The target is a PCRF domain-containing protein from Chloroflexota, possibly one domain of a longer chain: MDALKQEVRQAWEERVIEAQTKIWETIEPELARWQYEQMNAQRLLSKAQDQAGRETWQTQVDVYQMLVIEAENDLEKEQEELALCEAMIAEIDADLAASD
The binder is a nanobody, a single antibody domain, and it starts from this sequence: QVQLQESGGGLVQAGGSLRLSCAASGRTDSIEYMGWFRQAPGKEREFVAAIRLSSGNTYDADSVKGRFAISRDNAKNTVYLQMNSLKPEDTAVYYCAAFNIVLSGGSPRIEVYWGQGTQVTVSS

Co-folded model of the target and the binder:
């Protein structure tokens, strides 16, 4: 029983690592990059001197905003996965601690 | 290399609905996103909604959230904008756009293709 619980626990831990890896290696770097690019596009928009330039940089700002939202949604999804996995691990740990 | 053909614009009373369509043709295999922008008289063009073609994930501007819905038909390379609860302030030329983000040496570049626009007029 305890060996089986440890195998199930390990499966949840592997999902934690998978979610953390996505956050650290992909989602957070993308979010930071898109926020930076949006800020730079906003600066260039403020300096635009004709309608063509304003439309160009406004489009960039809007697309980077969409990318920021996409990355924020991906982050929230993985944070919810982490919370689920951590709750399941805590339940297993409580069960193991209750065993004598 | 990408052509966009819009349809579905017109005149509608406030509170009414319209459905815009945009069909993409040409070199469509590189398109990551399609969406809609609009430009009202005397105003700058603004983002309305977009969809990532691979995932179906959608993104709406705050001004249209809950009233407009973008959707796709990948088999037809077509996106739709369902516009409900229309208001006079929604009056604009609506432009279809197709775009993708190209990462070259760590610097992103956005390639955008535009349609000709379709007029939407909402009367009070």
């Amino acid at each position: 029983m305890d060996a089986l619980k440890q195998e199930v626990r390990q499966a949840w831990e592997e999902r934690v690592i998978e979610a953390q890896t996505k956050i650290w290696e992909t989602i957070e770097p993308e979010l930071a990059r898109w926020q930076y690019e949006q800020m730079n596009a906003q600066r260039l928009l403020s300096k635009a001197q004709d309608q063509a330039g304003r439309e160009t940089w406004q489009t960039q700002v809007d697309v980077y905003q969409m990318l920021v939202i996409e990355a924020e949604n991906d982050l929230e999804k993985e944070q919810e996965e982490l919370a689920l996995c951590e709750a399941m691990i805590a339940e297993i740990d409580a069960d193991l601690a209750a065993s004598d | 290399q990408v052509q966009l053909q819009e349809s579905g614009g017109g005149l509608v009373q406030a509170g009414g609905s319209l459905r815009l369509s945009c069909a993409a043709s040409g070199r469509t295999d590189s398109i990551e996103y399609m969406g809609w922008f609009r430009q009202a008289p005397g105003k700058e063009r603004e983002f309305v909604a977009a969809i990532r073609l691979s995932s179906g994930n959608t993104y709406d501007a705050d001004s249209v959230k809950g009233r407009f819905a973008i959707s796709r038909d990948n088999a037809k390379n077509t996106v739709y904008l369902q516009m409900n609860s229309l208001k006079p302030e929604d009056t604009a030329v609506y432009y279809c756009a197709a775009f993708n983000i190209v990462l070259s040496g760590g610097s992103p570049r956005i390639e955008v293709y535009w349609g000709q626009g379709t007029q939407v007029t909402v009367s009070s």

Where does the one sit on the other? On a helical face of the target. One stretch offers R33, W34 and E37; another runs from Q51 to E70, with greasy V63, M66 and L67 set among polar and acidic residues such as E55, D62 and E70. Binder residues are numbered straight along the chain, not by an antibody scheme.

In the starting model, the binder's first loop places Y33 on the target's M66 and L67, with a hydrogen bond to E70. The second loop brings R52, which forms a salt bridge with E70, and Y59, which also reaches M66 and E70. The long third loop lays F99, I101, P108 and I110 across the helices, while framework residues F37, R45, F47 and W114 touch the T59 to D62 edge. Every structure and every binding result discussed here is the output of a structure prediction model; nothing has been measured. Each candidate is compared with the baseline, the best design so far.

We need a binder at least as good as the baseline. Does E32→Q, in the first loop, clear that bar? Yes, the model predicts that it surpasses it, and the mutation is carried forward. Yet neither the old glutamate nor the new glutamine holds a steady contact with the target. Elsewhere the binder's F37 moves from D62 to T59, R45 loses its hydrogen bond to T59, and P108 comes off Y64. These contacts don't explain the gain. Removing a negative charge near an acid-rich surface may help, but that is only an inference.

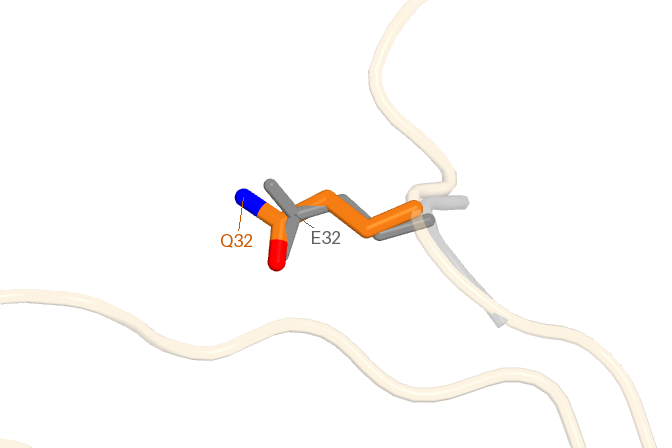
The binder's E32→Q mutation, with the old side chain in gray and the new one in orange; no target residue, which would be blue, is close enough to be drawn. In every panel, a dashed line is a polar contact in that particular model; the discussion ignores those that don't recur across predictions.

Next door in the same loop, what is the expected affinity change for Y33→F? An increase, so phenylalanine joins the baseline. The tyrosine packs on the target's M66 and L67 and hydrogen-bonds to E70; the phenylalanine keeps the packing and gives up the bond. P108 regains Y64, while F99 loses M66 and I101 loses L67. Perhaps a purely greasy ring suits M66 and L67 better than one carrying a hydroxyl, especially as the binder's R52 and Y59 still serve E70.

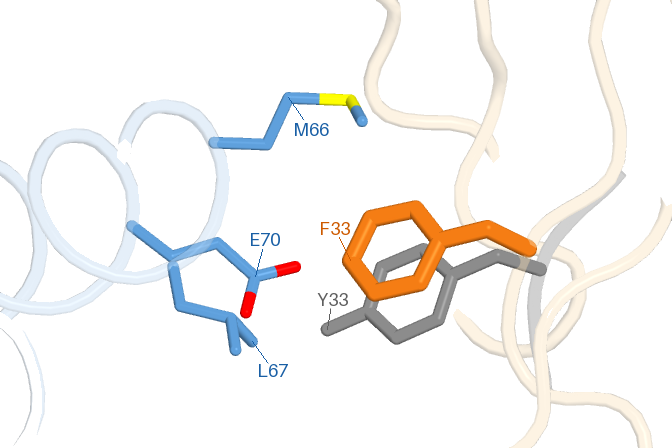
The binder's Y33→F mutation beside the target's M66, L67 and E70.

Now the second loop. Is binding to the target diminished by Y59→R? Yes, and by a large margin in the prediction, so the baseline keeps its tyrosine. That tyrosine packs on the target's M66 and I69 and hydrogen-bonds to E70. One might expect arginine to be drawn to the acidic E70, but the model can't settle on a position for its side chain. A likely reason is that a charged chain replaces an aromatic ring poorly against M66 and I69.

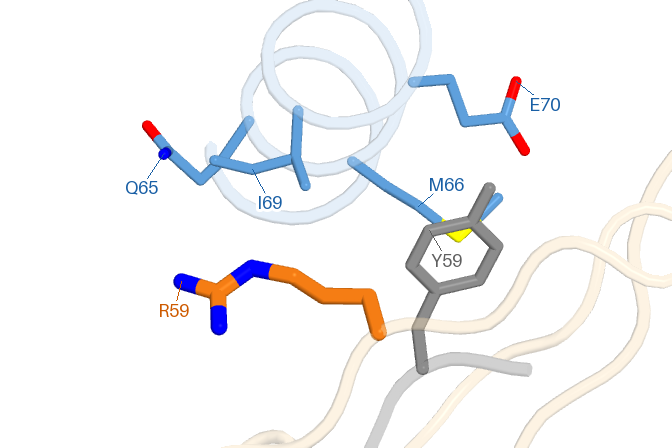
The binder's Y59→R mutation, with the target's Q65, M66, I69 and E70.

Turn to the third loop. Is the P108→F candidate at least as good as the baseline? Yes, it is predicted to match it, but a tie doesn't replace the baseline, and proline stays. The proline touches the target's W34, E37 and Y64. Phenylalanine keeps W34, adds R33 and lets go of the other two, while the backbone of the binder's I110 gains a hydrogen bond to Q60. The exchange of contacts may simply balance out.

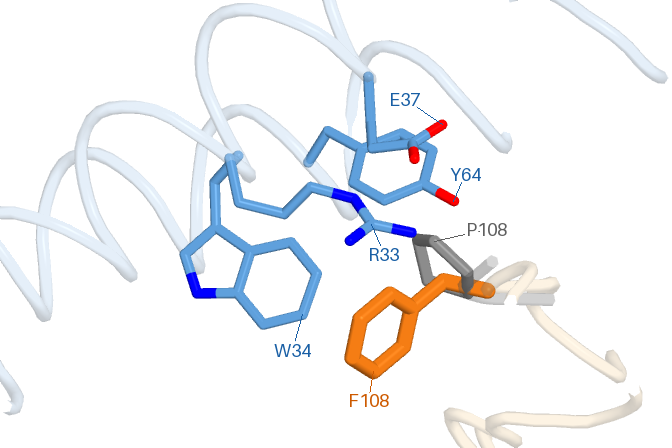
The binder's P108→F mutation, with the target's R33, W34, E37 and Y64.

Back to position 59: what affinity change is expected for Y59→N? A large decrease, and the baseline is unchanged. Asparagine still packs on the target's M66 and I69 but has lost the hydrogen bond to E70. Notice what is gained elsewhere: R45 bonds to T59, I101 packs on L67, and the backbone of G106 bonds to R33. None of it rescues the candidate. Asparagine is small and has no ring, which may be why it, like arginine, is a poor stand-in for tyrosine.

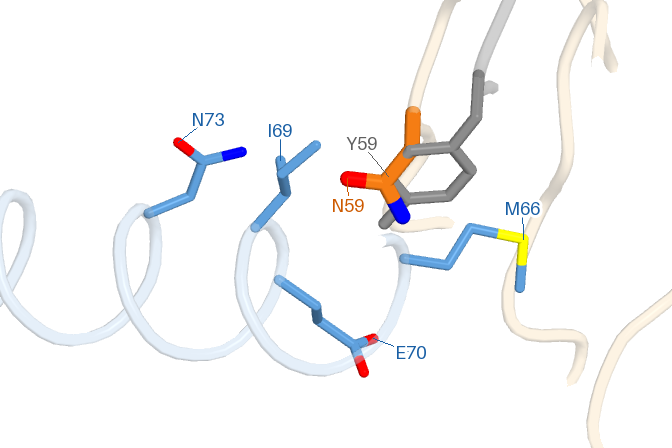
The binder's Y59→N mutation, with the target's M66, I69, E70 and N73.

Near the end of the third loop, does V112→F diminish binding? No; the model expects it to be enhanced, and phenylalanine enters the baseline. The valine only grazes the target's T59 and Q60, whereas the phenylalanine packs on T59 and V63. Around it, the backbone of the binder's F47 gains a hydrogen bond to D62, F99 packs on M66 again, and I101 reaches W34. The simplest inference is that a larger greasy side chain covers surface that valine was too small to reach.

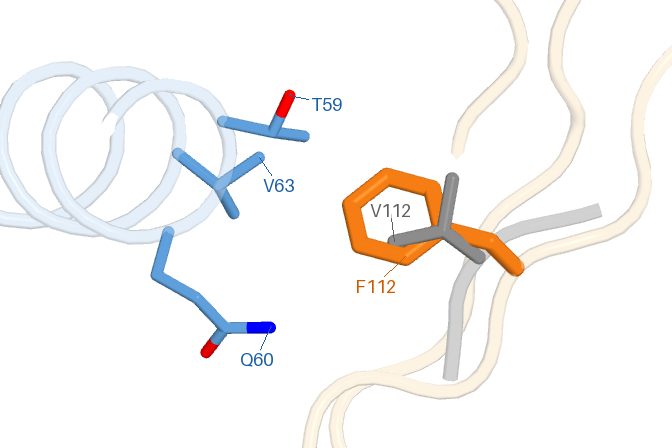
The binder's V112→F mutation, with the target's T59, Q60 and V63.

If filling space helps there, does A50→V, in the second loop, also keep pace with the baseline? No, it is predicted to fall short, and alanine remains. The valine does pack on the target's M66, which alanine hardly meets, and the backbone of R45 gains a hydrogen bond to E55. But F47 loses its backbone bond to D62, F112 loses V63, and W114 loses T59. Perhaps the added bulk disturbs neighbors that were already well placed.

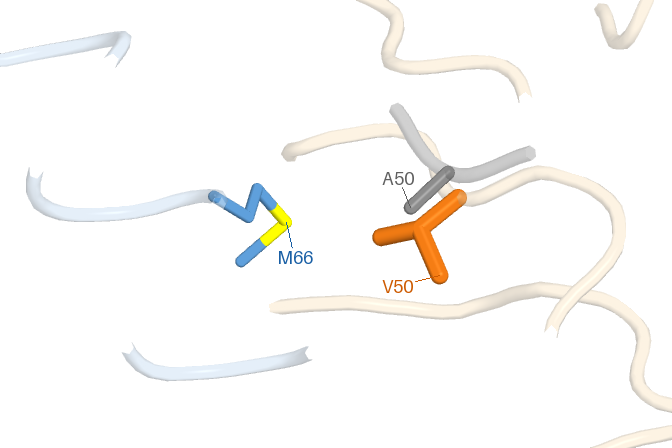
The binder's A50→V mutation beside the target's M66.

What if position 108 turns polar: what change in affinity should we expect from P108→T? None to speak of, according to the model, so proline stays in the baseline. In the current baseline that proline packs on the target's W34 and E37. Threonine gives up W34, packs on E37 and Y64, and hydrogen-bonds to E37, while the binder's L103 now packs on R33. A new polar contact may be paying for the lost greasy one.

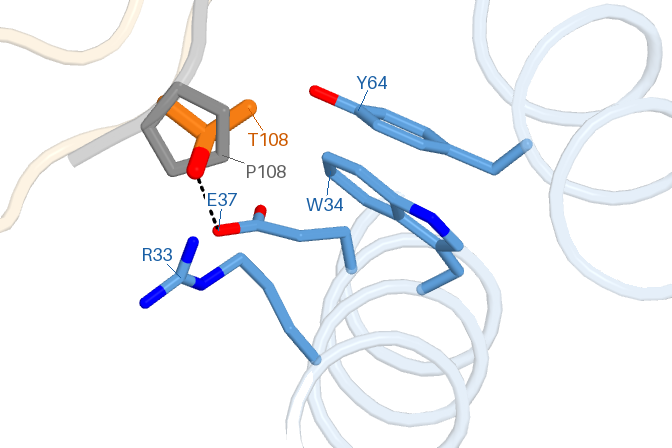
The binder's P108→T mutation, with the target's R33, W34, E37 and Y64.

One residue along, is binding diminished by R109→P? Yes, severely so in the prediction, and arginine is kept. This may surprise you, since the arginine only brushes the target's Y64, while the new proline packs on both W57 and Y64. Look at the neighbors, though. P108 leaves W34 and E37 for T56 and W57, and Y59 loses I69, though L103 gains R33. Proline stiffens a backbone, so the loop may no longer be able to take its former course.

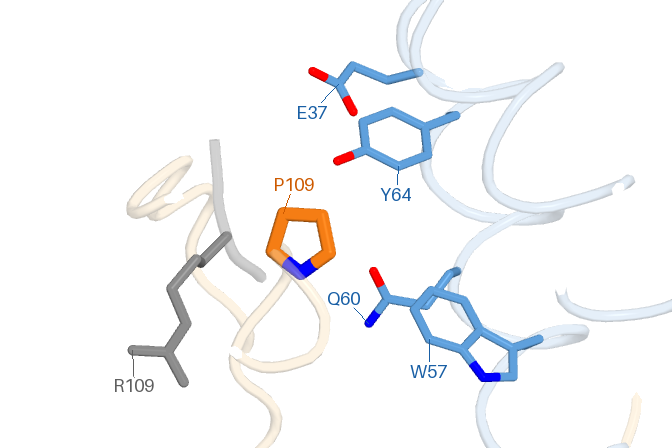
The binder's R109→P mutation, with the target's E37, W57, Q60 and Y64.

Does L103→I, in the same loop, hold the baseline's level? Yes, it is predicted to match it, and leucine stays. The leucine barely reaches the target's R33; the isoleucine packs on it. Since the two side chains are equal in size and equally greasy, a near-tie is unsurprising.

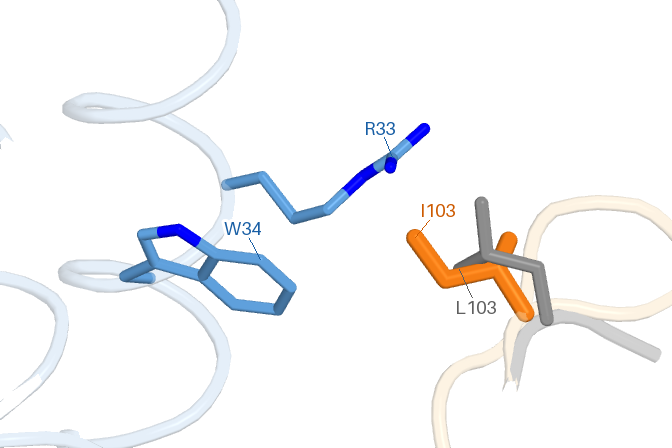
The binder's L103→I mutation, with the target's R33 and W34.

Consider the charged residue of the second loop. What is the expected affinity change for R52→K? A decrease, plain but not extreme, so arginine stays. Yet lysine also packs on the target's E70 and also forms the salt bridge, and the binder's R45 even picks up packing on E55. The contact list therefore doesn't account for the loss. One possibility is that arginine, whose charge is spread over a broader group, engages E70 more favorably.

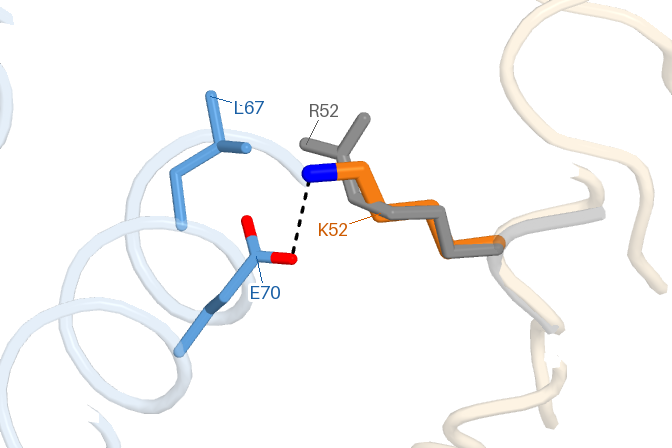
The binder's R52→K mutation, with the target's L67 and E70.

And if the charge goes altogether, is binding diminished by R52→L? Yes, the model predicts a large drop, and the baseline stands. Leucine still packs on the target's E70, but the salt bridge is gone. Y59 no longer packs on E70, F47 loses its backbone bond to D62, and W114 loses T59. New contacts from E44 to Q51 and from R45 to E55 don't make up for it. The likely reason is that a greasy chain leaves the acid's charge unanswered.

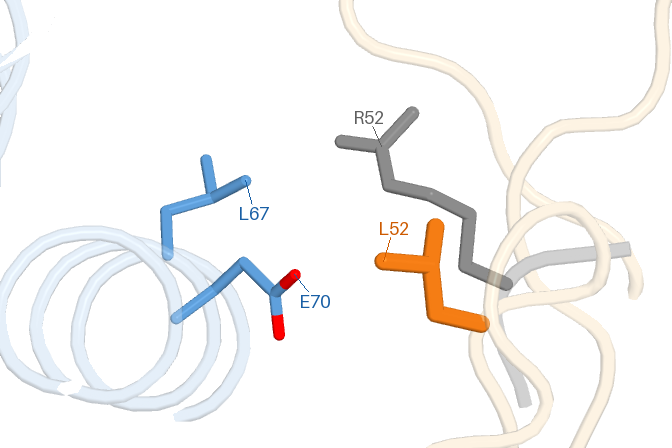
The binder's R52→L mutation, with the target's L67 and E70.

Could a large aromatic ring do better, so that R52→W equals the baseline? No, it is predicted to fall far short, and arginine is retained. Tryptophan packs on the target's L67 as well as E70, and F47 gains M66. Against that, the salt bridge disappears, F33 loses M66, Y59 loses its packing on E70, and F47 loses its backbone bond to D62. As with leucine, the missing positive charge is the probable culprit.

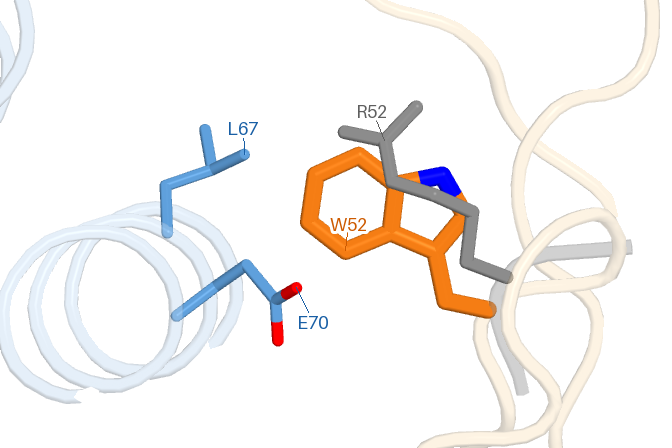
The binder's R52→W mutation, with the target's L67 and E70.

Return to position 108. What does the model expect of affinity with P108→M? A decrease, so proline stays. Yet methionine touches more of the target than proline does: R33, W34, E37 and Y64. Meanwhile F47 loses its backbone bond to D62 and Y59 loses I69. Methionine is long and flexible, and holding it in place may cost more than its contacts return.

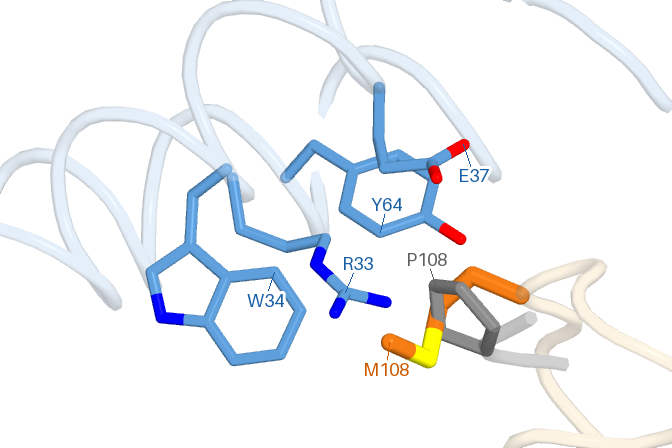
The binder's P108→M mutation, with the target's R33, W34, E37 and Y64.

Does the same side chain at position 103, L103→M, diminish binding? No, it is predicted to be undiminished, though not improved, and leucine remains. Both side chains barely reach the target's R33, and the one gain is R45 packing on E55. One greasy chain replaces another at the margin of the interface, so little seems to be at stake.

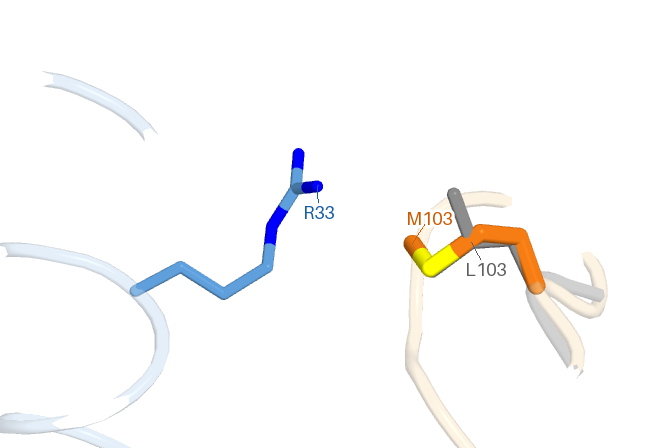
The binder's L103→M mutation beside the target's R33.

Finally for this loop, can F99→R match the baseline? No, by a wide margin in the prediction, and phenylalanine stays. The phenylalanine packs on the target's V63 and M66. With arginine, the model places the whole binder differently: R99 now hydrogen-bonds to Q20, packs on W24 and forms a salt bridge with E86. A charged chain is probably unwelcome against V63 and M66, and the new partners are not predicted to compensate.

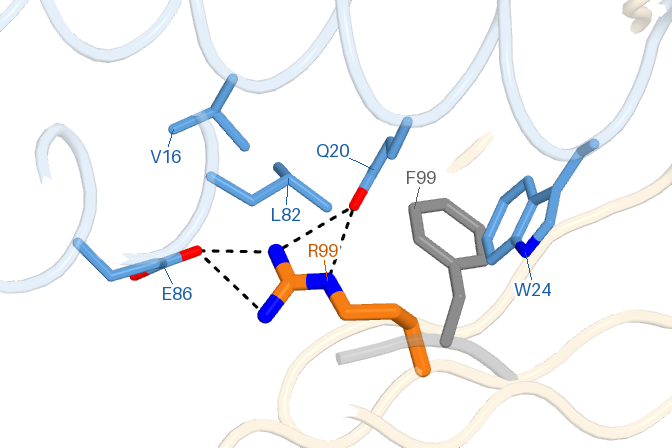
The binder's F99→R mutation, with the old binder laid onto the new pose and the target's V16, Q20, W24, L82 and E86 drawn.

So which candidate stands at the end? The one carrying E32→Q + Y33→F + V112→F, predicted to bind far better than the starting design, in a modelled interface of moderate confidence: QVQLQESGGGLVQAGGSLRLSCAASGRTDSIQFMGWFRQAPGKEREFVAAIRLSSGNTYDADSVKGRFAISRDNAKNTVYLQMNSLKPEDTAVYYCAAFNIVLSGGSPRIEFYWGQGTQVTVSS

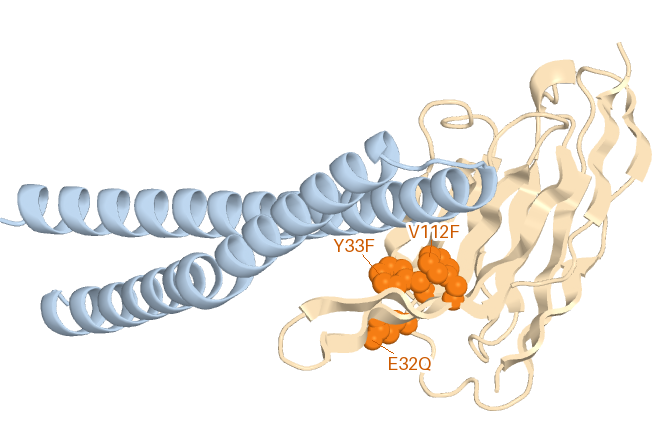
The whole final complex, with the target in pale blue, the binder in pale orange, and the side chains that differ from the start as orange spheres.

What, then, does this target want from a binder? The predictions favor greasy, mostly aromatic side chains over its V63, M66 and L67: phenylalanine at binder positions 33 and 99, and at 112, where it also covers T59. At 99 only arginine was tried as a replacement, so other greasy residues remain an open question. E70 wants a positive charge from position 52, and arginine in particular, since lysine is predicted to be weaker and uncharged leucine and tryptophan much weaker. Position 59 wants its tyrosine, which joins packing on M66 and I69 to a hydrogen bond with E70; neither arginine nor asparagine replaces it.

Other positions are more forgiving. Leucine, isoleucine and methionine appear interchangeable at 103, and 108 accepts proline, phenylalanine or threonine, though not methionine without a loss. What should be avoided? Extra bulk at 50, where valine does worse than alanine; proline at 109; and a negative charge at 32, where glutamine is favored for reasons the contacts don't show. And don't judge a candidate by how many contacts it adds: several here gain new ones and are still predicted to bind worse.